Minibinder variants against a YgjP-like metallopeptidase domain

A histidine on a loop of the target, touched by two of the binder's three helices, was the most distinctive residue of this site. The target was a YgjP-like metallopeptidase domain-containing protein from Eubacteriales, and the binder was a 74-residue minibinder. All structures and binding outcomes here were computed, with no affinity measurements to back them.

Target sequence: MQNIELIRSNRKTIAIEVTKDLRVIVRAPLKVSIKEINRFVGEKSDWIEKSLKKMQERANEAPKGKALSEQDIKLLVTRAKRILPPKVDKYAKIIGVDYNHITIRLQKSRWGSCSGKGNLNFNCLLMRAPEEIIDYVVVHELCHRLEMNHSDRFWAHVERVIPDYKERRKWLKEHGSELSYM

Starting binder sequence: MTEFERWMAELKRELFDAIDDLYYNGYDDEDNPLDNLKEELEEIAKYAVTEEDRRAVEAKRREYESIKRELAEE

Folding the sequences together gives this model.
Amino acid sequence: MQNIELIRSNRKTIAIEVTKDLRVIVRAPLKVSIKEINRFVGEKSDWIEKSLKKMQERANEAPKGKALSEQDIKLLVTRAKRILPPKVDKYAKIIGVDYNHITIRLQKSRWGSCSGKGNLNFNCLLMRAPEEIIDYVVVHELCHRLEMNHSDRFWAHVERVIPDYKERRKWLKEHGSELSYM
Amino acid sequence: MTEFERWMAELKRELFDAIDDLYYNGYDDEDNPLDNLKEELEEIAKYAVTEEDRRAVEAKRREYESIKRELAEE
């Protein structure tokens, strides 16, 4: 049933992650043998099973409305391309940062991102959120131009612009999954 | 780049992604991704040599602690 996905990288230790879409991901150092990886996964089999069950239960509780159509998505992309650039320009001036490119697309698990070069990506589904939430995501990503982390300094930058950012962040945590459905 | 620096760079990318995932998908303190990354950080920390290395480790410790506090305040 479960497919185990192996990703090798410049890690020190082996780790196992279970995702909300019920995938099991093993992240391992470049030089660790498959035999050692399999032993580690075996030792964690009870934890993996419990985690998959927990994620399945969360998936069963998620909104079950109809998926958005291709036409719906195209409309959201068009709206985002009209609405987001002026908001980004406004907040970039307020924050005192620049940025490079804005890209709009449909994404599964993120509302926005900011690369080290200042390339901003936004999920078109964000257009289905209240304006205050859209503003928060824009400010969040622009503040990564000041701090490419989530340290206290990063949040201080966000708070200077949006003093109630914790409430807006909480809204996305609680309601963000609803934005994918009618 | 030293091995420490390579491990820290990878940790920074993974932690950044895990925290973004937290903000968009949410999970309990018992959920694994942040705890796994804390364990990775503490294993890497054993190899810190310079003051810059130690500052990098401490910065990530503070970031982890900040997130755990916010989850508890929920």

In the starting design, binder helix 1 ran from the target's Ser9 to Lys12 segment, past that histidine, His150, to target Trp111 and Glu141. Helix 2 lay against target Arg11, Lys12 and Thr13, while helix 3 met His150 and offered acidic side chains to target Lys166 and Arg169. Each step was made on the baseline, meaning the best design so far, and compared with it.

In step 1, where E10D and E63Y were made together, predicted affinity fell sharply. Binder Glu10 had hydrogen-bonded to target Ser9, and Glu63, on helix 3, to the backbone of target His150. The variant could not be placed on the target reliably. A shorter acid might have fallen short of the serine and a tyrosine might have fitted poorly against the loop, but the two effects could not be separated.

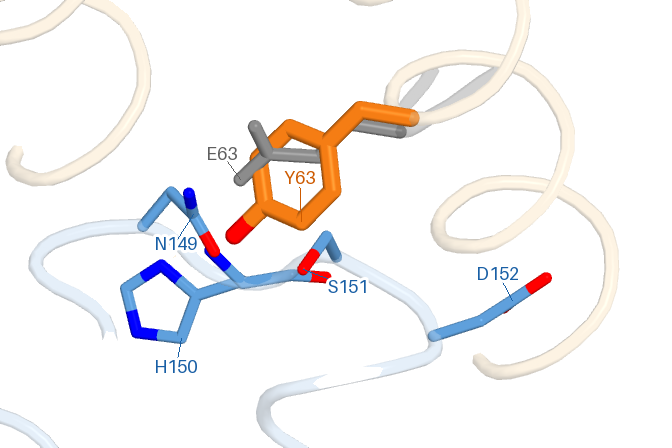
E63Y overlaid on the baseline pose, with the old side chain gray, the new one orange and target Asn149 to Asp152 blue. Throughout, dashed lines are the polar contacts of just the one model drawn; the discussion ignores those that don't recur across predictions.

Step 2 tried D20H, and modelled binding dropped steeply. Binder Asp20, on helix 1, had formed a hydrogen bond with target His150. No dependable pose emerged with histidine in its place, so crowding by the larger ring was only a possible explanation.

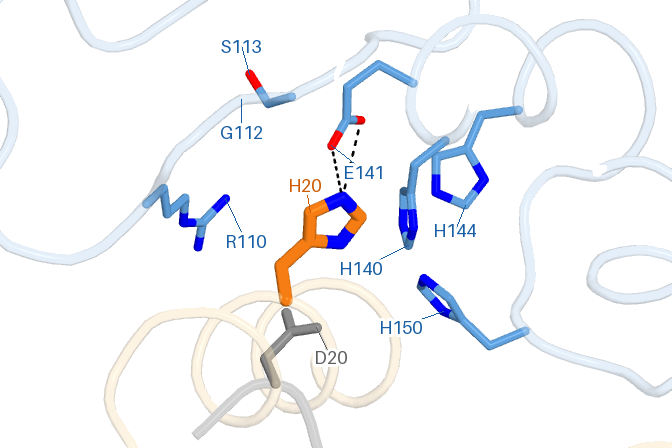
D20H among target Arg110, Ser113, His140, Glu141, His144 and His150.

Y23W, in step 3, seemed to diminish predicted affinity greatly. Binder Tyr23, on helix 1, had rested against target Trp155 and Arg169. The variant's binding mode was uncertain, but tryptophan's double ring may have been too broad for a space that suited tyrosine.

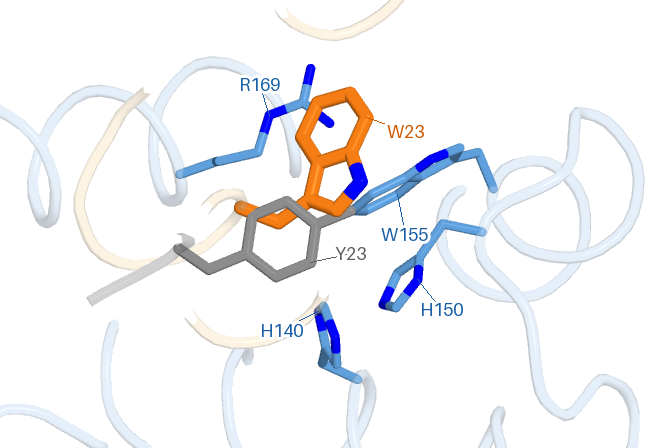
Y23W with target His140, His150, Trp155 and Arg169.

Step 4 combined R6Y and E63T, and the computed verdict was strongly destabilizing for binding. Binder Arg6, early in helix 1, had leaned on target Asn10. A short, branched threonine at binder position 63 would probably struggle to reach the His150 backbone as glutamate had. With no trustworthy pose, neither mutation could be singled out.

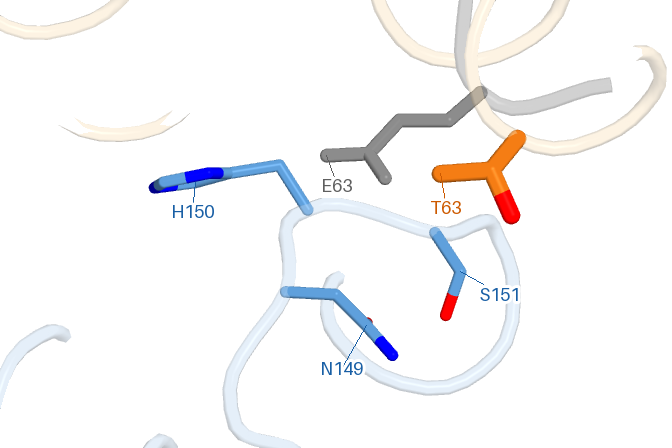
E63T overlaid on the baseline pose beside target Asn149, His150 and Ser151.

For this binder, W7Q with I19N, in step 5, was predicted to hinder binding severely. On helix 1, Trp7 had lain against target Arg11 and Lys12, and Ile19 against target His150. Both mutations traded nonpolar surface for a polar amide, which plausibly cost packing, although the new contacts could not be established.

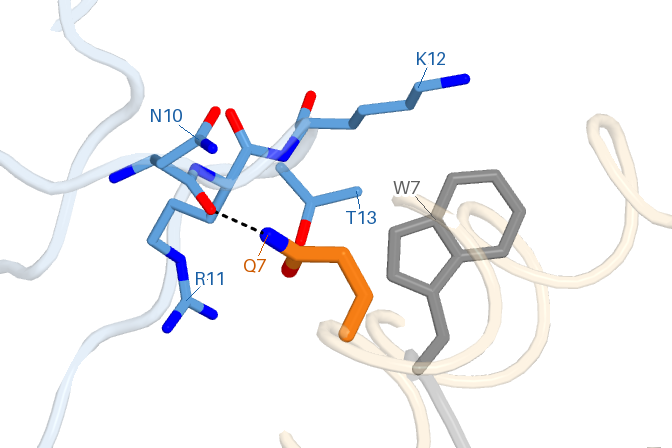
W7Q next to target Asn10, Arg11, Lys12 and Thr13.

Where Y24W and E63P were made, in step 6, expected affinity slid a long way. Binder Tyr24, late in helix 1, had touched target Trp111 and Leu172 and hydrogen-bonded to Glu141. Tryptophan lacks the tyrosine hydroxyl, while proline removed the glutamate facing His150 and was liable to distort helix 3. Either could have accounted for the absence of a credible pose.

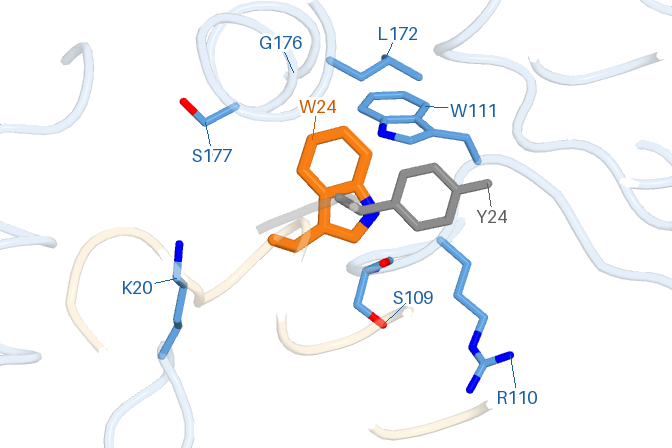
Y24W overlaid on the baseline pose near target Ser109, Arg110, Trp111 and Leu172.

Step 7 tried E70K; binding fell heavily, according to the model. Binder Glu70, on helix 3, had made a salt bridge with target Arg169. The variant had no reliable placement, but a positive charge facing that arginine, with target Lys166 nearby, would likely have turned attraction into repulsion.

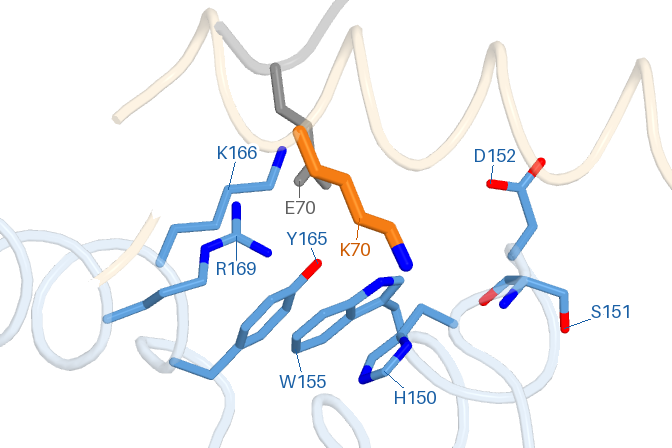
E70K overlaid on the baseline pose with target Asp152, Trp155, Lys166 and Arg169.

In step 8, Y23G appeared to weaken predicted affinity drastically. Glycine removed the binder ring that had met target Trp155 and Arg169, and it also tends to loosen helices. No convincing complex was obtained. Taken with Y23W, this suggested that the position needed a side chain of about tyrosine's size and shape. The starting design was still the baseline.

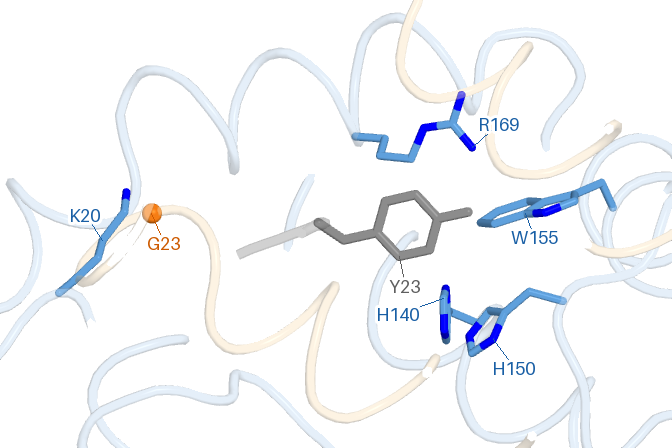
Y23G overlaid on the baseline pose with target His140, His150, Trp155 and Arg169.

Step 9 paired I19A with D20H, a change predicted to be strongly stabilizing for binding. Binder Ala19 still touched target His150, as isoleucine had. Whereas Asp20 had hydrogen-bonded to His150, binder His20 packed against it and hydrogen-bonded to target Glu141. Binder Tyr24, Glu30 and Ile67 gained contact with target Gly112, Lys54 and His150, respectively. Binder Asp17 stopped packing against target Arg110, and binder Asp31 lost its salt bridge to target Arg58.

Since D20H alone had ranked far lower, the histidine's effect depended on its neighbour. A reasonable inference was that the smaller alanine let the helix settle against His150 with room for the new ring. I19A was not tested alone. Both mutations were carried forward as the new baseline.

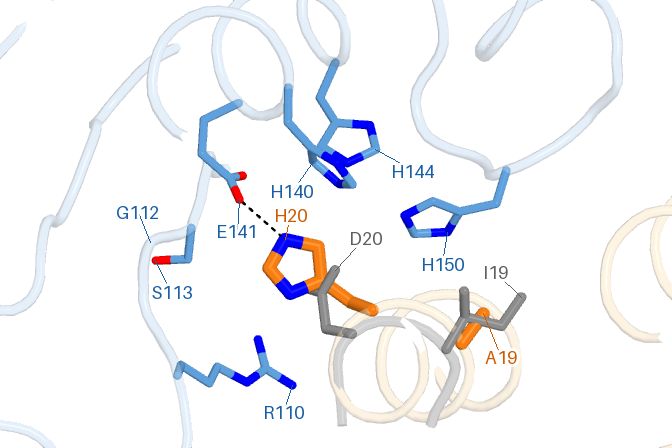
D20H and I19A with target Arg110, Ser113, His140, Glu141, His144 and His150.

For this baseline, Y47D in step 10 was about binding-neutral in the prediction. Binder Tyr47, on helix 2, had packed along target Lys12, and Asp47 formed a salt bridge with it instead. Lysine offers both a hydrocarbon stem and a charged tip, which may explain why either partner served. Binder Trp7, Glu43 and Ile44 added contacts around target Arg11 and Lys12, while binder Glu63 lost its hydrogen bond to the His150 backbone. The mutation was not kept.

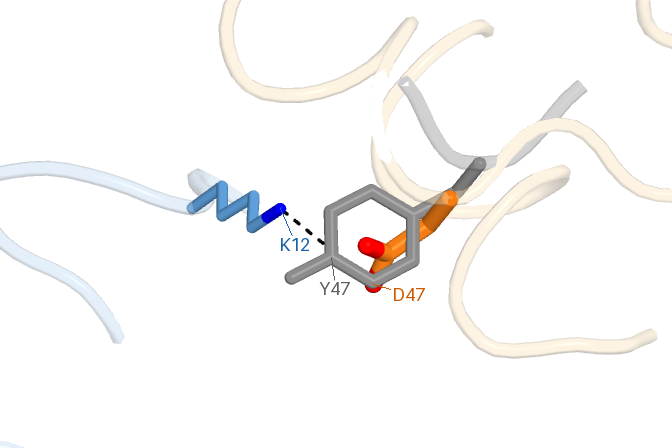
Y47D beside target Lys12.

With E30D and E40K made in step 11, computed affinity plunged. Binder Glu40, on helix 2, had paired with target Arg11 and hydrogen-bonded to Thr13 and to the backbone of Lys12 and Thr13. Lys40 kept none of this and set a positive charge beside Arg11, and binder Trp7 and Glu10 lost contacts with the same stretch. In the binder's loop, Asp30 retained Glu30's salt bridge to target Lys54 but not the one to Arg58. The charge reversal looked the likelier cause, though it was not isolated.

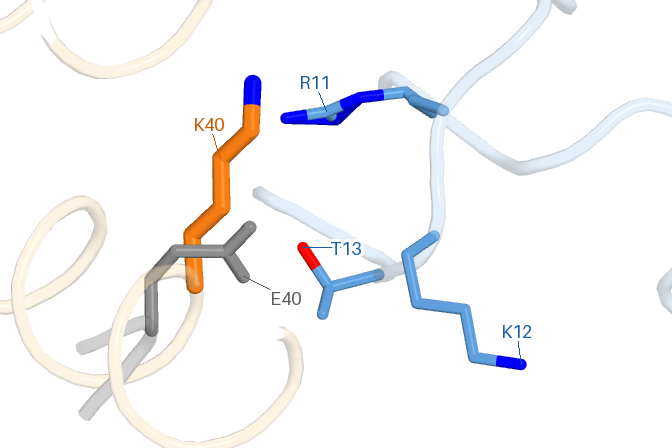
E40K facing target Arg11, Lys12 and Thr13.

Step 12 tried E10N, and modelled binding held roughly steady. Binder Glu10 had hydrogen-bonded to target Ser9, whereas the new asparagine bonded to the backbone of target Asn10 and stayed packed against it. Binder Trp7 also reached that residue, while a few contacts lapsed, including the salt bridge from binder Glu40 to target Arg11. A charge at binder position 10 thus seemed dispensable. The baseline stayed as it was.

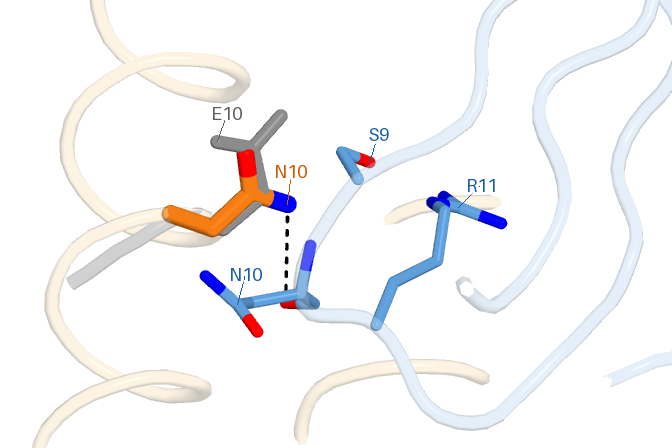
E10N with target Ser9, Asn10 and Arg11.

E70D, in step 13, seemed to enhance predicted affinity. Binder Glu70 had formed a salt bridge and a backbone hydrogen bond with target Arg169 and touched Trp155, but it also sat close to the like-charged target Asp152. Asp70 kept only the salt bridge. The shorter acid probably eased the repulsion while preserving the attraction that E70K would have reversed. Elsewhere, binder His20 gained contact with target Ser113, and binder Glu63 lost contact with target Asn149. E70D joined the baseline.

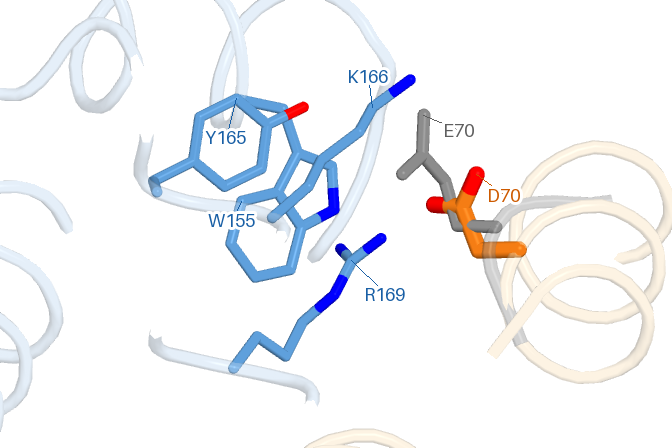
E70D with target Trp155, Tyr165, Lys166 and Arg169.

Step 14 introduced Y24T and D31L, with a computed verdict of destabilizing for binding. Binder Tyr24 had nestled among target Trp111, Gly112, Val137, His140 and Leu172 and hydrogen-bonded to Glu141. Thr24 managed only contact with His140 and a backbone hydrogen bond with Trp111. In the binder's loop, Leu31 touched target Met55 just as Asp31 had. The vacated pocket was the more plausible cause, although the mutations were only tested together.

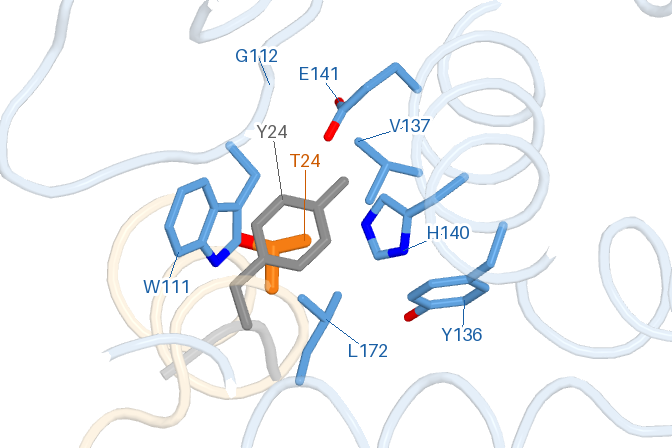
Y24T among target Trp111, Gly112, Val137, His140, Glu141 and Leu172.

In step 15, K60F with E63Q was predicted to hinder binding greatly. Binder Lys60, on helix 3, had only grazed target Asn149, and Phe60 found no lasting partner. Binder Gln63 merely brushed target Asn149 to Ser151, without glutamate's hydrogen bond to the His150 backbone. Binder Glu10 and Glu14 also lost contacts with target Ser9 to Arg11. Glutamine is nearly glutamate's shape, so the charge may have mattered, but a contribution from K60F could not be excluded.

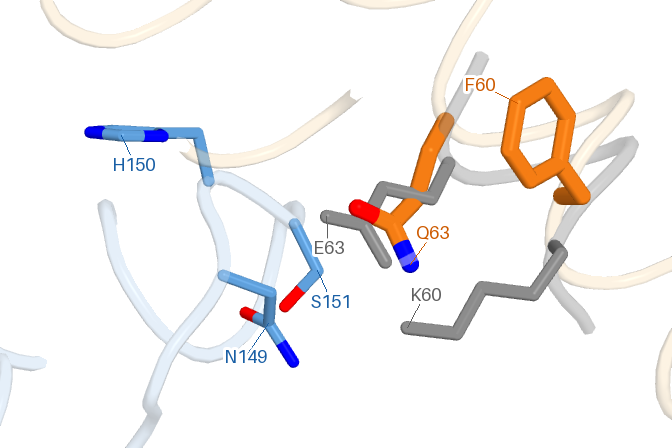
E63Q and K60F near target Asn149, His150 and Ser151.

Where E63F was made alone, in step 16, predicted affinity sank far below the baseline. Binder Phe63 lay against target Asn149 and His150, but its ring could not replace the hydrogen bond to the backbone. Further along helix 3, Ser66 lost its hydrogen bond to target Asp152, and Asp70 its salt bridge to target Arg169. This suggested that Glu63 held the helix in register, consistent with the low ranking of every variant that replaced it.

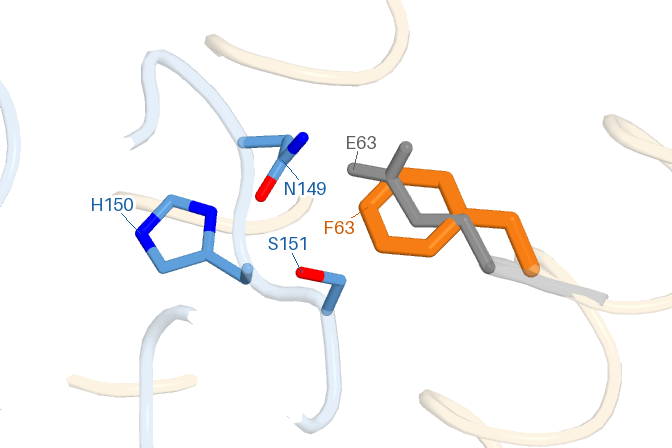
E63F against target Asn149, His150 and Ser151.

Step 17 tried F16L with A19Y, and binding dropped steeply in the model. Binder Phe16, on helix 1, had fitted against target His144, Met148, Asn149 and His150, with Ala19 also touching His150. Leucine offered less surface, and tyrosine put bulk where step 9 had favored a small residue. The variant gave no reliable pose, so either or both could have been responsible.

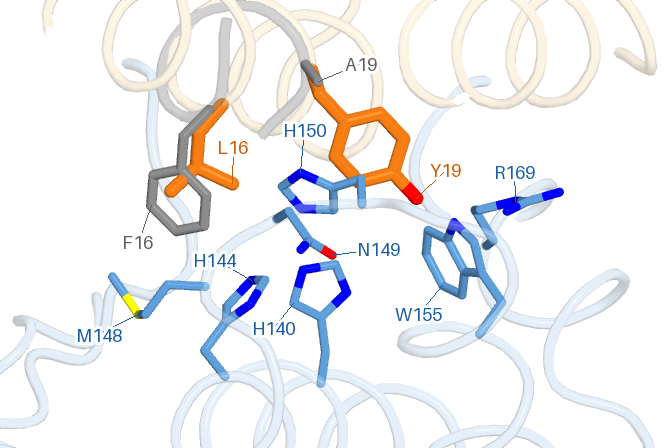
F16L and A19Y overlaid on the baseline pose with target His144, Met148, Asn149, His150 and Trp155.

The best design of the series was the baseline set at step 13. It carried I19A, D20H and E70D, ranked far above the start, and had a confidently predicted interface.

Final binder sequence: MTEFERWMAELKRELFDAAHDLYYNGYDDEDNPLDNLKEELEEIAKYAVTEEDRRAVEAKRREYESIKRDLAEE

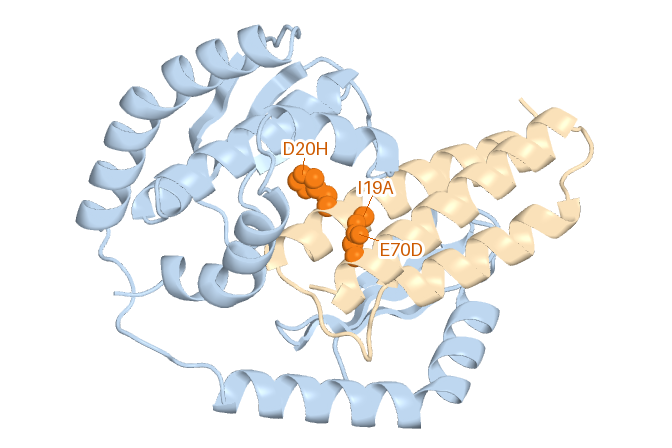
The whole final complex, with the target pale blue, the binder pale orange and the side chains that differ from the start as orange spheres.

Overall, the predictions favored a binder that closely surrounded target His150 and reached Glu141. On helix 1, that meant histidine at position 20 together with a small residue, alanine, at 19. The favored aromatics were Tyr23 against target Trp155 and Arg169, Tyr24 in the pocket leading to target Glu141, and Phe16 against target His144 and Met148, though the last two were only changed alongside other mutations. Acids were preferred at binder position 63 for the His150 backbone, at 70 for target Arg169, where aspartate outranked glutamate, and probably at 40 for the target's Arg11 to Thr13 loop. Binder positions 10 and 47 each tolerated a polar replacement that kept a local contact.

The predictions disfavored binder His20 next to a bulky residue at 19, a much larger or smaller side chain at 23, and any tested replacement of Glu63. They also weighed against shrinking binder Tyr24 and against placing positive charge opposite target Arg11 or Arg169.